Biochemist: A lysine on a target loop, held by acidic residues of an antibody Fv, stands out at this site. The target is bacterial methionine--tRNA ligase.

The target sequence is: MKEEISINDFAKIDIRIGTILAAEHVPETDKLIKCTVDLGEEEPRTIVSGIAHLRDPEDLVGKQVPYIANLAPRTIKGIESNGMLLAVGDSDAFALLHPDNDVPSGTAGK

The starting Fv is: VH: QVQLVQSGAEVKKPGASVKVSCKGSGYTFTDYFMHWVRQAPGQRLEWIGEIDPEKGEAKYNQKFKGRVTLTVDISASTAYMELSSLRSEDTAVYYCAREAKSDALDIWGQGTLVTVSS VL: DVVMTQSPLSLPVTPGEPASISCRSSQSLWSTQLGRSLNWYLQKPGQSPQLLIYGASSRASGVPDRFSGSGSGTDFTLKISRVEAEDVGVYYCMQDFDDPYTFGQGTKVEIK

Predicted complex (target, then binder):
């Protein structure tokens, strides 16, 4: 069990539902998927995820999943990634999370 | 054949600087990050830093703050590591290593022994 | 810094027998952003390190299938199903999850 956090610590995390508009393997990598994600902003974001061994890109397109929207940008294999997919499990028991109903892109989680 | 060939062994006095070269061949030099790793006698491997040869941007292990500079010469397909203010504990074999598309270090140079002694 | 801890540090083996090396990290090396950021290297006597396993479980090109990696989170294992004489050397795990990238202490595998 990780250490306790305060509600103020949790409030720093901006969780938003994104709609995956496009997804493709990063062609020169084994593990990276480059997603174009609608987070309800003026333009979609590029978010890179290292889950190619767990999911095919074509199976991601159109899905709604939660993202950590305020993670500091990180350049991964020359691609600037703005945010991080929130999922459960690891390579043994990995699962995506979805809203139980469709929601507008960018809908906040709490 | 993909290979990294490093400059020869160096003997330096404390307080001096050393510049080690690493020439890449058999691949497109600017497509792969270059890393530097050292190994003191009988010790574990220690990461020094990395450089994006396309942008010339480097990132360093904070342990070496202010003493290490990574550079590249794209036209020569060569990476350089310069370590200044040498101390006896800097005696080590210095390796360059290429970051593969898998993120791991797939090709290593032969190593350059740098000996720092008074 | 992420601390990488290997066990055992010395592993005498008989040729033909299996070997197993443990690597533990002081924090999880898994994220949906990076996947599993754990690699294994072999440094044969007098040689440069060579990549064996990347992404915790993927064999590098040319690495025999007697080498396998497993684990996630903070606990990782390298297995050699049947040790050969050419497998002697020091095995290192390395994390490339967070700066600075760090290596384990090494596990010296030798023929007894």
């Amino acid at each position: 069990m990780k250490e306790e956090i305060s509600i103020n610590d949790f409030a720093k995390i901006d969780i938003r539902i994104g709609t995956i508009l496009a997804a493709e393997h990063v062609p020169e990598t084994d593990k990276l998927i480059k997603c174009t994600v609608d987070l309800g902003e003026e333009e979609p974001r590029t978010i890179v995820s290292g889950i190619a061994h767990l999911r095919d890109p074509e199976d991601l397109v159109g899905k709604q999943v939660p993202y950590i929207a305020n993670l500091a940008p990180r350049t991964i294999k020359g691609i600037e990634s703005n945010g991080m997919l929130l999922a459960v499990g690891d390579s043994d028991a990995f699962a995506l999370l979805h809203p139980d109903n469709d929601v507008p892109s960018g809908t906040a989680g709490k | 054949q993909v290979q990294l060939v490093q400059s020869g062994a160096e003997v330096k006095k404390p307080g001096a600087s050393v510049k080690v070269s690493c020439k890449g061949s058999g691949y497109t030099f600017t497509d792969y990050f270059m890393h530097w790793v050292r190994q003191a006698p009988g010790q574990r491997l220690e990461w020094i830093g990395e450089i994006d040869p396309e942008k010339g941007e480097a990132k360093y292990n904070q342990k070496f703050k202010g003493r290490v500079t990574l550079t590249v010469d794209i036209s020569a397909s060569t990476a350089y590591m310069e370590l200044s203010s040498l101390r006896s504990e800097d005696t080590a074999v210095y390796y360059c290593a290429r970051e593969a598309k898998s993120d791991a270090l797939d090709i290593w140079g032969q190593g350059t022994l740098v000996t720092v002694s008074s | 810094d992420v601390v990488m801890t290997q066990s055992p540090l010395s592993l005498p083996v008989t040729p033909g027998e299996p070997a197993s090396i443990s690597c533990r990290s002081s924090q999880s090396l898994w994220s949906t952003q990076l996947g599993r950021s754990l690699n294994w290297y072999l440094q044969k006597p007098g040689q440069s390190p060579q990549l064996l396993i990347y992404g915790a479980s993927s064999r590098a090109s040319g690495v025999p299938d007697r080498f396998s990696g497993s684990g996630s989170g903070t606990d990782f294992t390298l297995k050699i199903s049947r040790v050969e004489a050419e497998d002697v050397g020091v095995y290192y795990c390395m994390q490339d999850f967070d700066d600075p990238y760090t290596f384990g202490q090494g596990t010296k595998v030798e023929i007894k």

How do they meet?

Structural biologist: Every structure and binding effect here is computed, and none is measured. HC and LC mark the antibody's heavy and light chains, numbered sequentially along each chain. Your lysine is target K77, which forms salt bridges with HC E99 and HC D103 in CDR-H3. Meanwhile, CDR-L1 lies against target G50, I76, M84, L85 and F94.

Biochemist: What does LC T32M do in CDR-L1?

Structural biologist: It is predicted to be deleterious. The threonine pairs its backbone with target G50, rests against target L85 and hydrogen-bonds to that residue's backbone. Methionine yields no reliable model of the complex, so I can only infer that the spot needs a short, polar side chain.

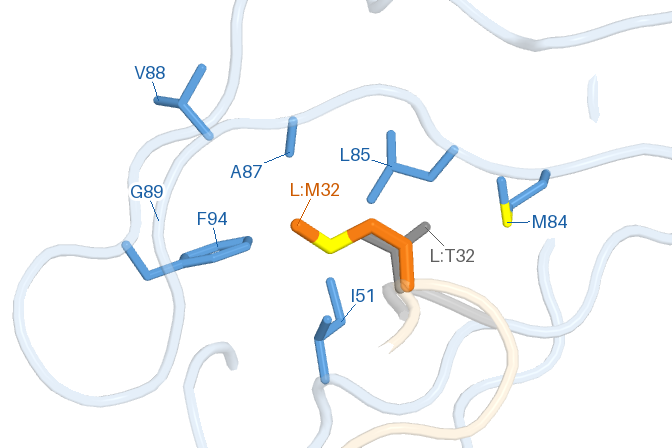
LC T32M is shown near target M84, L85 and F94, with the old side chain gray, the new one orange and target residues blue. In every panel, a dashed line is a polar contact in that particular model; the description keeps to bonds found in a majority of the models.

Biochemist: And HC S102F/LC G35Y, in CDR-H3 and CDR-L1?

Structural biologist: The pair is predicted to be deleterious. The serine only grazes target D30 and K77, as the glycine does target G50. With both aromatics, the antibody's placement becomes uncertain. Crowding is plausible, but neither substitution can be blamed individually.

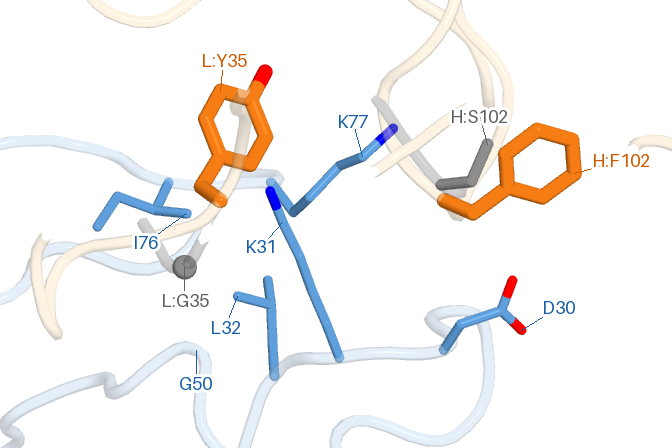
HC S102F/LC G35Y is overlaid on the parent's pose near target D30, G50 and K77.

Biochemist: What about HC D103G in CDR-H3?

Structural biologist: That is predicted to be neutral, so the parent sequence stays. The aspartate forms salt bridges with target K31 and K77, while glycine makes no lasting contact. Perhaps those bridges only just repay the cost of stripping water from the charges.

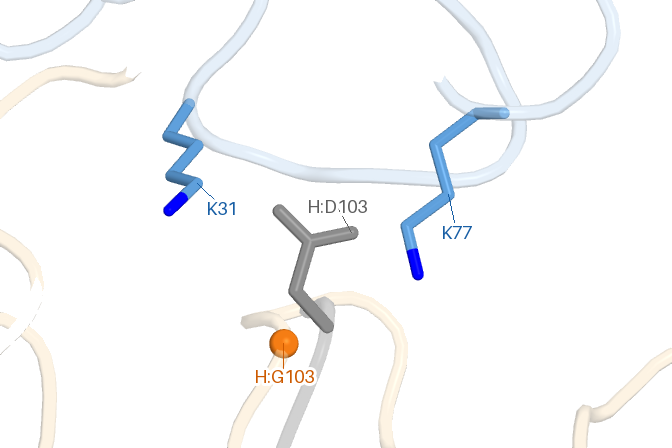
HC D103G is shown with target K31 and K77.

Biochemist: How does HC D31K/D103L fare, spanning CDR-H1 and CDR-H3?

Structural biologist: This candidate is predicted to be beneficial and becomes the parent sequence. HC K31 leans on target E28, where the aspartate has no stable contact. HC L103 trades the salt bridges for packing against target K31 and L32, plausibly because a lysine's hydrocarbon stem makes a good neighbor for leucine. Elsewhere, HC F33 now meets target K77, and HC K55 hydrogen-bonds to the target G78 backbone. This comparison cannot divide the credit between the substitutions.

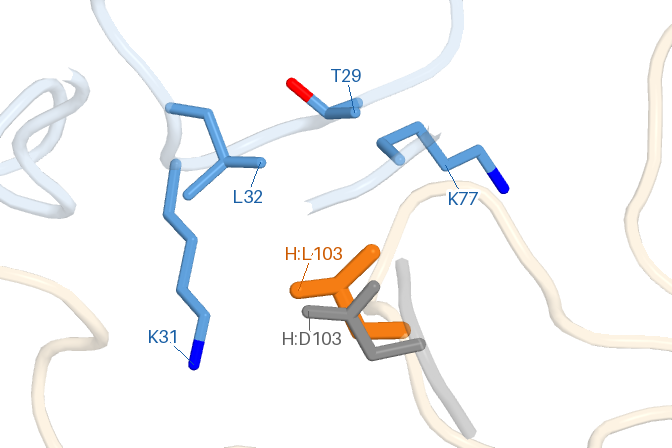
HC D103L is shown among target T29, K31, L32 and K77.

Biochemist: What happens with HC F33L in CDR-H1?

Structural biologist: It is predicted to be deleterious. Leucine loses the ring's contact with target K77, and HC K31 leaves target E28. New contacts, including HC L103 with target K77 and LC Y54 with target D30, apparently do not compensate.

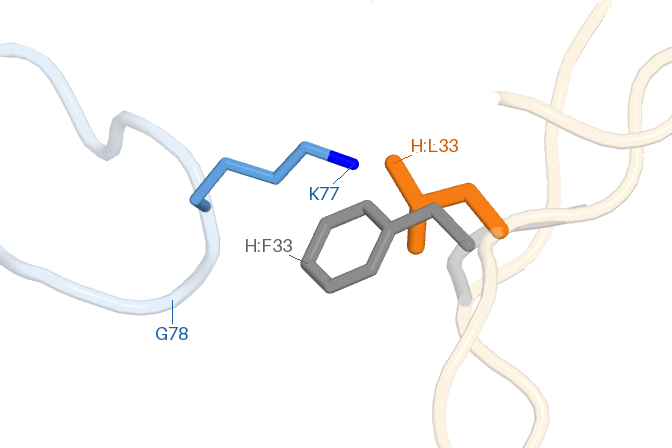
HC F33L appears beside target K77 and G78.

Biochemist: And LC R36N in CDR-L1?

Structural biologist: Asparagine there is predicted to be deleterious. It keeps arginine's hydrogen bond to target S91, but its backbone no longer bonds to target K31. HC K55 also loses its bond to target G78. Either loss could contribute.

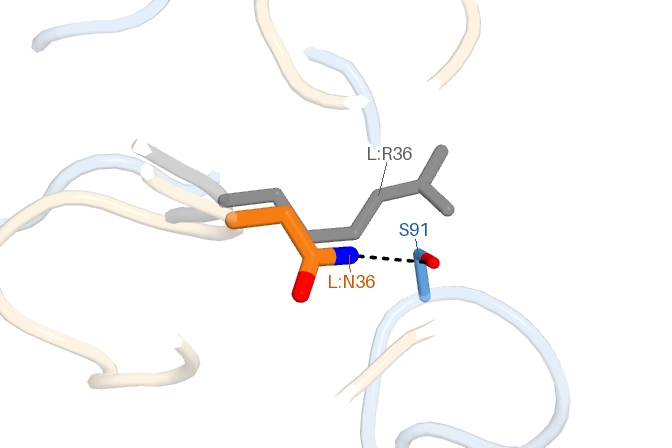
LC R36N is shown with target S91.

Biochemist: What of HC K31N/LC S37D, in the first CDR of each chain?

Structural biologist: The combination is predicted to be deleterious. LC D37 gains a salt bridge to target K31, which the serine hardly reaches, but HC N31 only brushes target E28 and K77. Losing lysine's packing on the acidic E28 may outweigh the new bridge, although the effects are not separated.

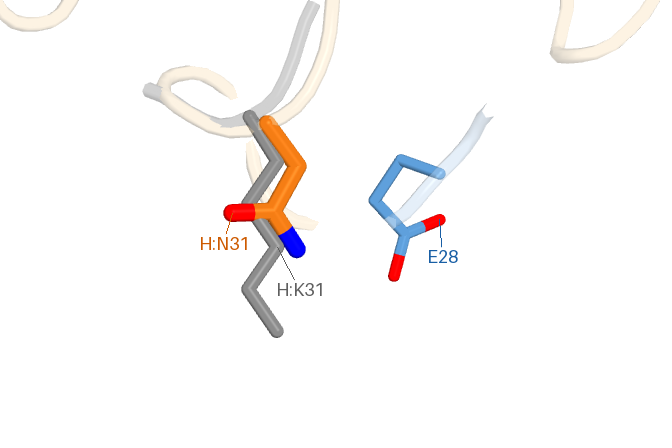
HC K31N is shown beside target E28.

Biochemist: How about LC F97L in CDR-L3?

Structural biologist: This substitution is predicted to be beneficial and is carried forward. Both residues bond to target R74 through their backbone, so the changes lie elsewhere. LC Q33 gains a hydrogen bond to target R74, LC R36 a salt bridge to target D92, and HC L103 packing against target K77. The smaller side chain may let the neighboring loops settle.

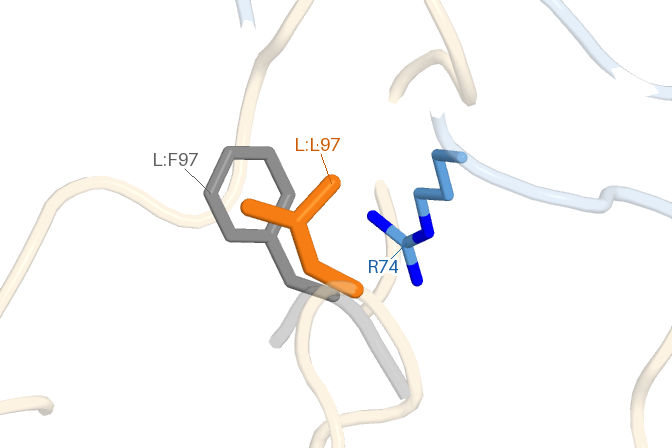
LC F97L appears next to target R74.

Biochemist: What does LC R36A do to that parent?

Structural biologist: It is predicted to be neutral and is not kept. Alanine gives up the salt bridge to target D92 but retains the backbone bond to target K31. Since asparagine loses that bond and fares worse, I infer that backbone placement matters more here than charge.

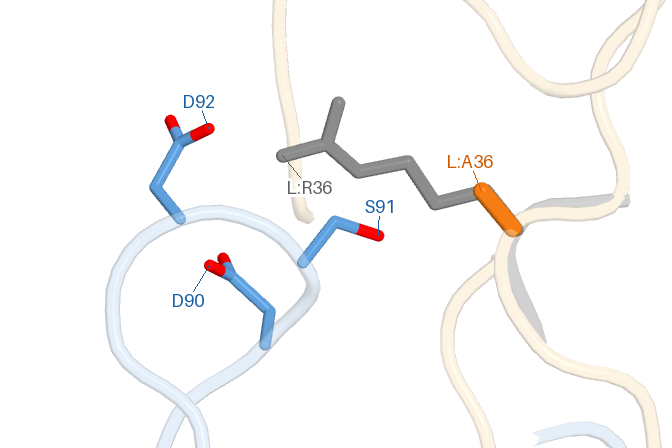
LC R36A is shown with target D90, S91 and D92.

Biochemist: And HC K101R in CDR-H3?

Structural biologist: The exchange is predicted to be neutral, so lysine stays. Lysine already lies against target E28 and T29 and pairs its backbone with target D30. Arginine adds salt bridges to E28 and D30 and a hydrogen bond to the T29 backbone, while LC R36 loses target D92. Extra polar contacts need not bring a net gain.

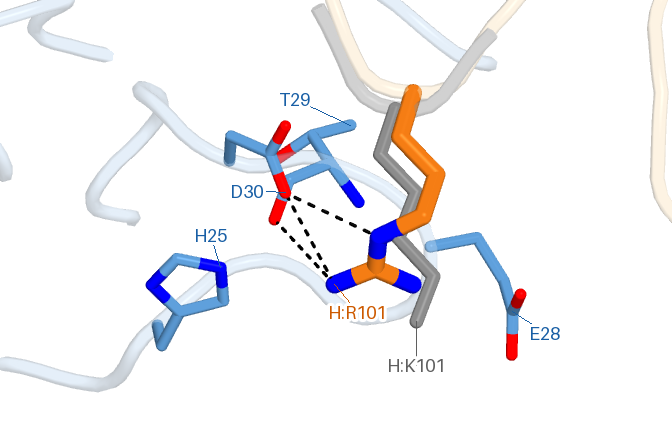
HC K101R is shown near target E28, T29 and D30.

Biochemist: What is the result for LC G35N?

Structural biologist: It is predicted to be deleterious. Where glycine just skims target G50, asparagine touches and hydrogen-bonds to target H53. However, neighboring LC R36 loses its backbone bond to target K31 and its bridge to target D92. Glycine may permit a loop shape that larger residues disturb.

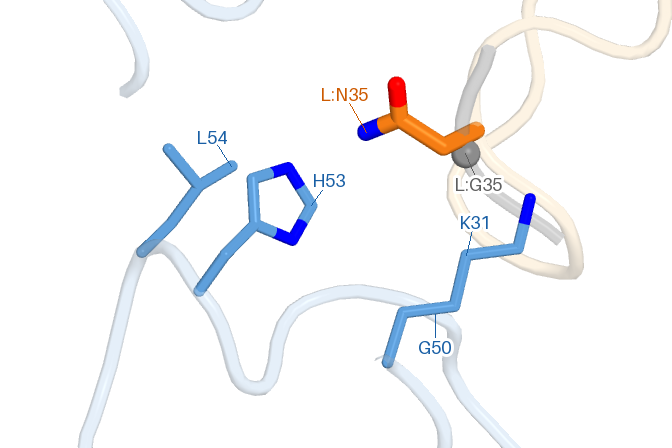
LC G35N appears among target K31, G50, H53 and L54.

Biochemist: How does HC F33T compare with the parent sequence?

Structural biologist: Threonine is predicted to be neutral, and phenylalanine remains. The contact with target K77 disappears, just as with leucine, so that loss alone cannot explain leucine's penalty. The parents differ between the comparisons, and the reason remains unclear.

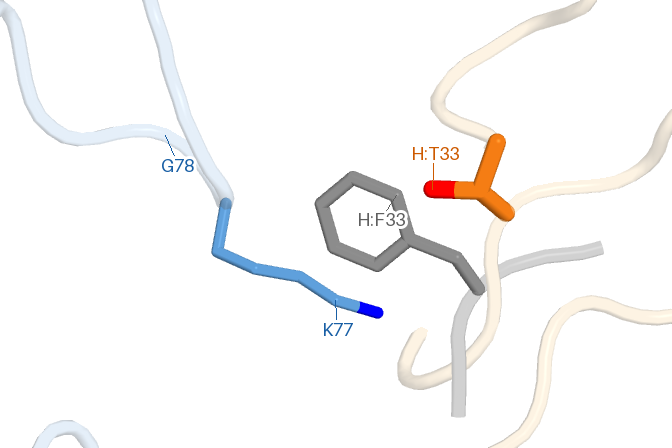
HC F33T is shown beside target K77 and G78.

Biochemist: And its CDR-H1 neighbor, HC Y32R?

Structural biologist: That is predicted to be beneficial and joins the parent sequence. Tyrosine has no persistent target contact, arginine only just reaches target E28, and LC R36 loses its bridge to target D92. The contacts explain little, though longer-range attraction to the acidic patch around E28 is possible.

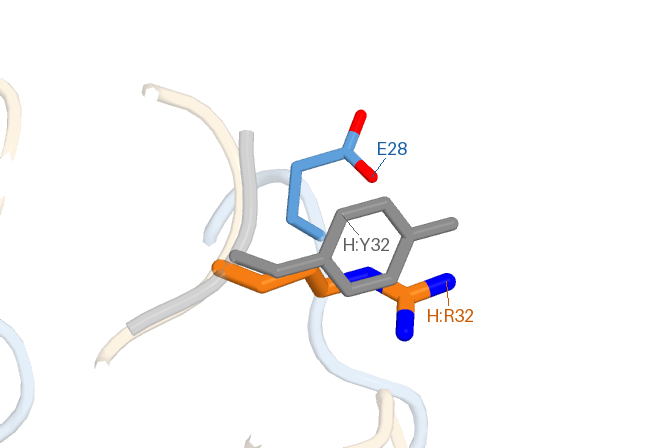
HC Y32R is shown with target E28.

Biochemist: What about HC K101Y?

Structural biologist: It is predicted to be deleterious. Tyrosine preserves the contacts with target E28, T29 and D30 and adds a hydrogen bond to E28, while LC R36 regains target D92. Because arginine is tolerated here, the missing positive charge is a likely cause.

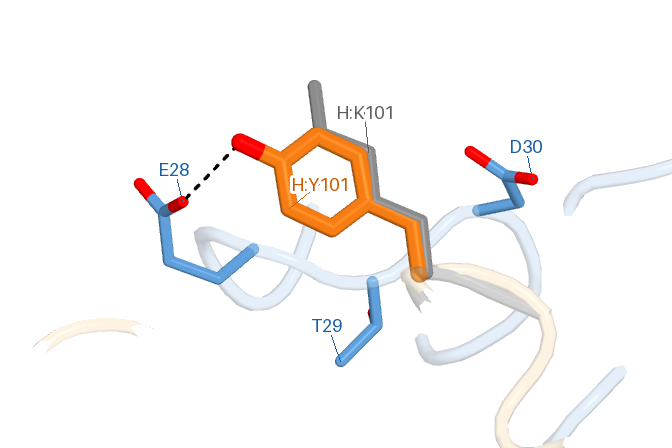
HC K101Y appears near target E28, T29 and D30.

Biochemist: How does HC L103N fare?

Structural biologist: This one is predicted to be strongly deleterious. Leucine nestles against target K31, L32 and K77, whereas the similarly sized asparagine offers only a hydrogen bond to K77. LC L34 also loses its backbone bond to target K31. A polar amide seems a poor replacement for that nonpolar packing.

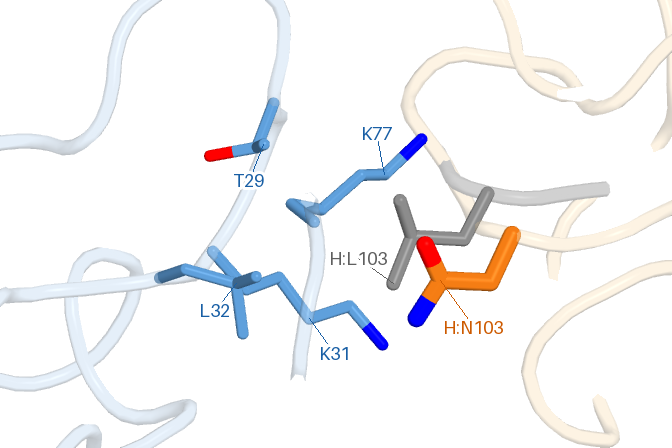
HC L103N is shown among target T29, K31, L32 and K77.

Biochemist: And LC R36N/L97F together?

Structural biologist: The candidate is predicted to be deleterious. LC N36 again keeps target S91 but loses the backbone bond to target K31, while LC F97 retains its bond to target R74. HC R32 gains a salt bridge with target E28, and HC K59 no longer sits close to the like-charged target R74, yet these do not rescue it. The result agrees with the earlier single substitutions at both positions.

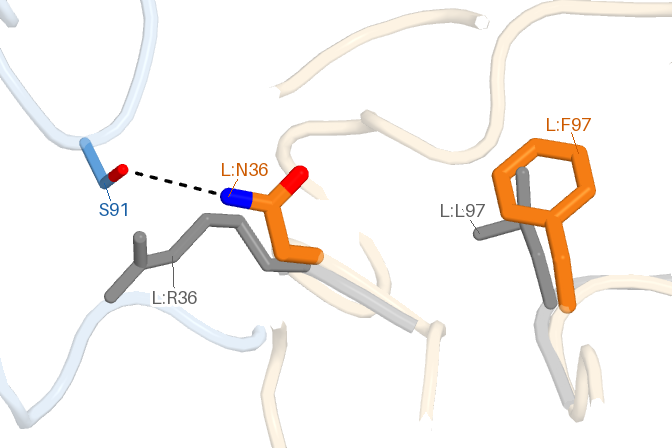
LC R36N/L97F is shown with target S91.

Biochemist: What does HC L103D do?

Structural biologist: Restoring aspartate is predicted to be deleterious. A salt bridge to target K77 replaces the packing on target K31, L32 and K77. This isolates leucine's advantage over the starting residue. The bridge may partly compensate, which would explain why aspartate suffers less than asparagine.

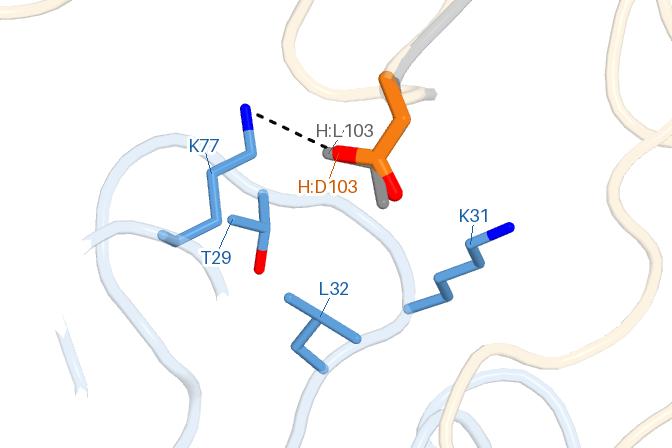
HC L103D appears with target T29, K31, L32 and K77.

Biochemist: And HC L103W?

Structural biologist: Tryptophan is predicted to be strongly deleterious. It keeps leucine's partners and also reaches target T29 and I76. Contacts shift elsewhere too: LC W30 meets target L54 and LC S72 meets target D90, while HC K55 loses target G78. I infer that the bulky ring forces a less favorable fit despite touching more of the target.

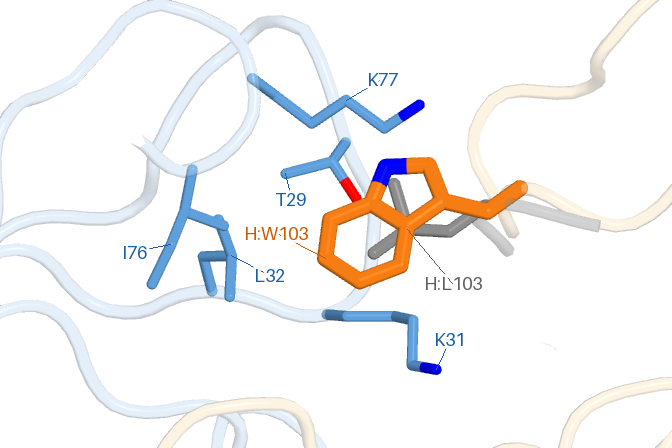
HC L103W is shown among target T29, K31, L32, I76 and K77.

Biochemist: Which candidate is best overall?

Structural biologist: The one carrying HC D31K/Y32R/D103L and LC F97L, a combination predicted to be strongly beneficial relative to the start, with a confidently modelled interface.

Its sequence is: VH: QVQLVQSGAEVKKPGASVKVSCKGSGYTFTKRFMHWVRQAPGQRLEWIGEIDPEKGEAKYNQKFKGRVTLTVDISASTAYMELSSLRSEDTAVYYCAREAKSLALDIWGQGTLVTVSS VL: DVVMTQSPLSLPVTPGEPASISCRSSQSLWSTQLGRSLNWYLQKPGQSPQLLIYGASSRASGVPDRFSGSGSGTDFTLKISRVEAEDVGVYYCMQDLDDPYTFGQGTKVEIK

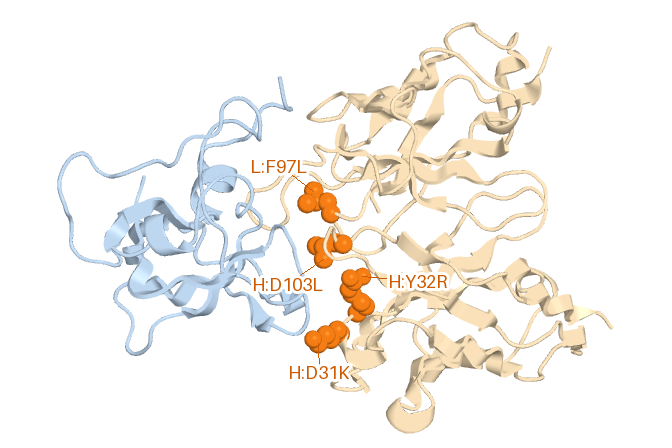
The whole complex shows the target in pale blue and the Fv in pale orange, with side chains that differ from the start as orange spheres.

Biochemist: So what does this target want from a binder?

Structural biologist: The predictions favor a medium-sized nonpolar side chain, leucine, at HC 103 against target K31, L32 and K77, with HC E99 supplying the salt bridge to K77. Near target E28 and D30 they favor positive charge: lysine or arginine at HC 101, arginine at HC 32 and probably lysine at HC 31, although that position never changes alone. HC 33 accepts phenylalanine or threonine, while leucine fares worse.

On the light chain, they favor preserving the CDR-L1 stretch from LC W30 to LC R36, including threonine at LC 32, glycine at LC 35 and the backbone bonds to target G50 and K31. LC 36 can be arginine or alanine, and leucine is preferred to phenylalanine at LC 97, beside target R74. They disfavor asparagine, aspartate or tryptophan at HC 103, tyrosine at HC 101, and substitutions that cost CDR-L1 its backbone bonds, even when a new side-chain contact comes in return.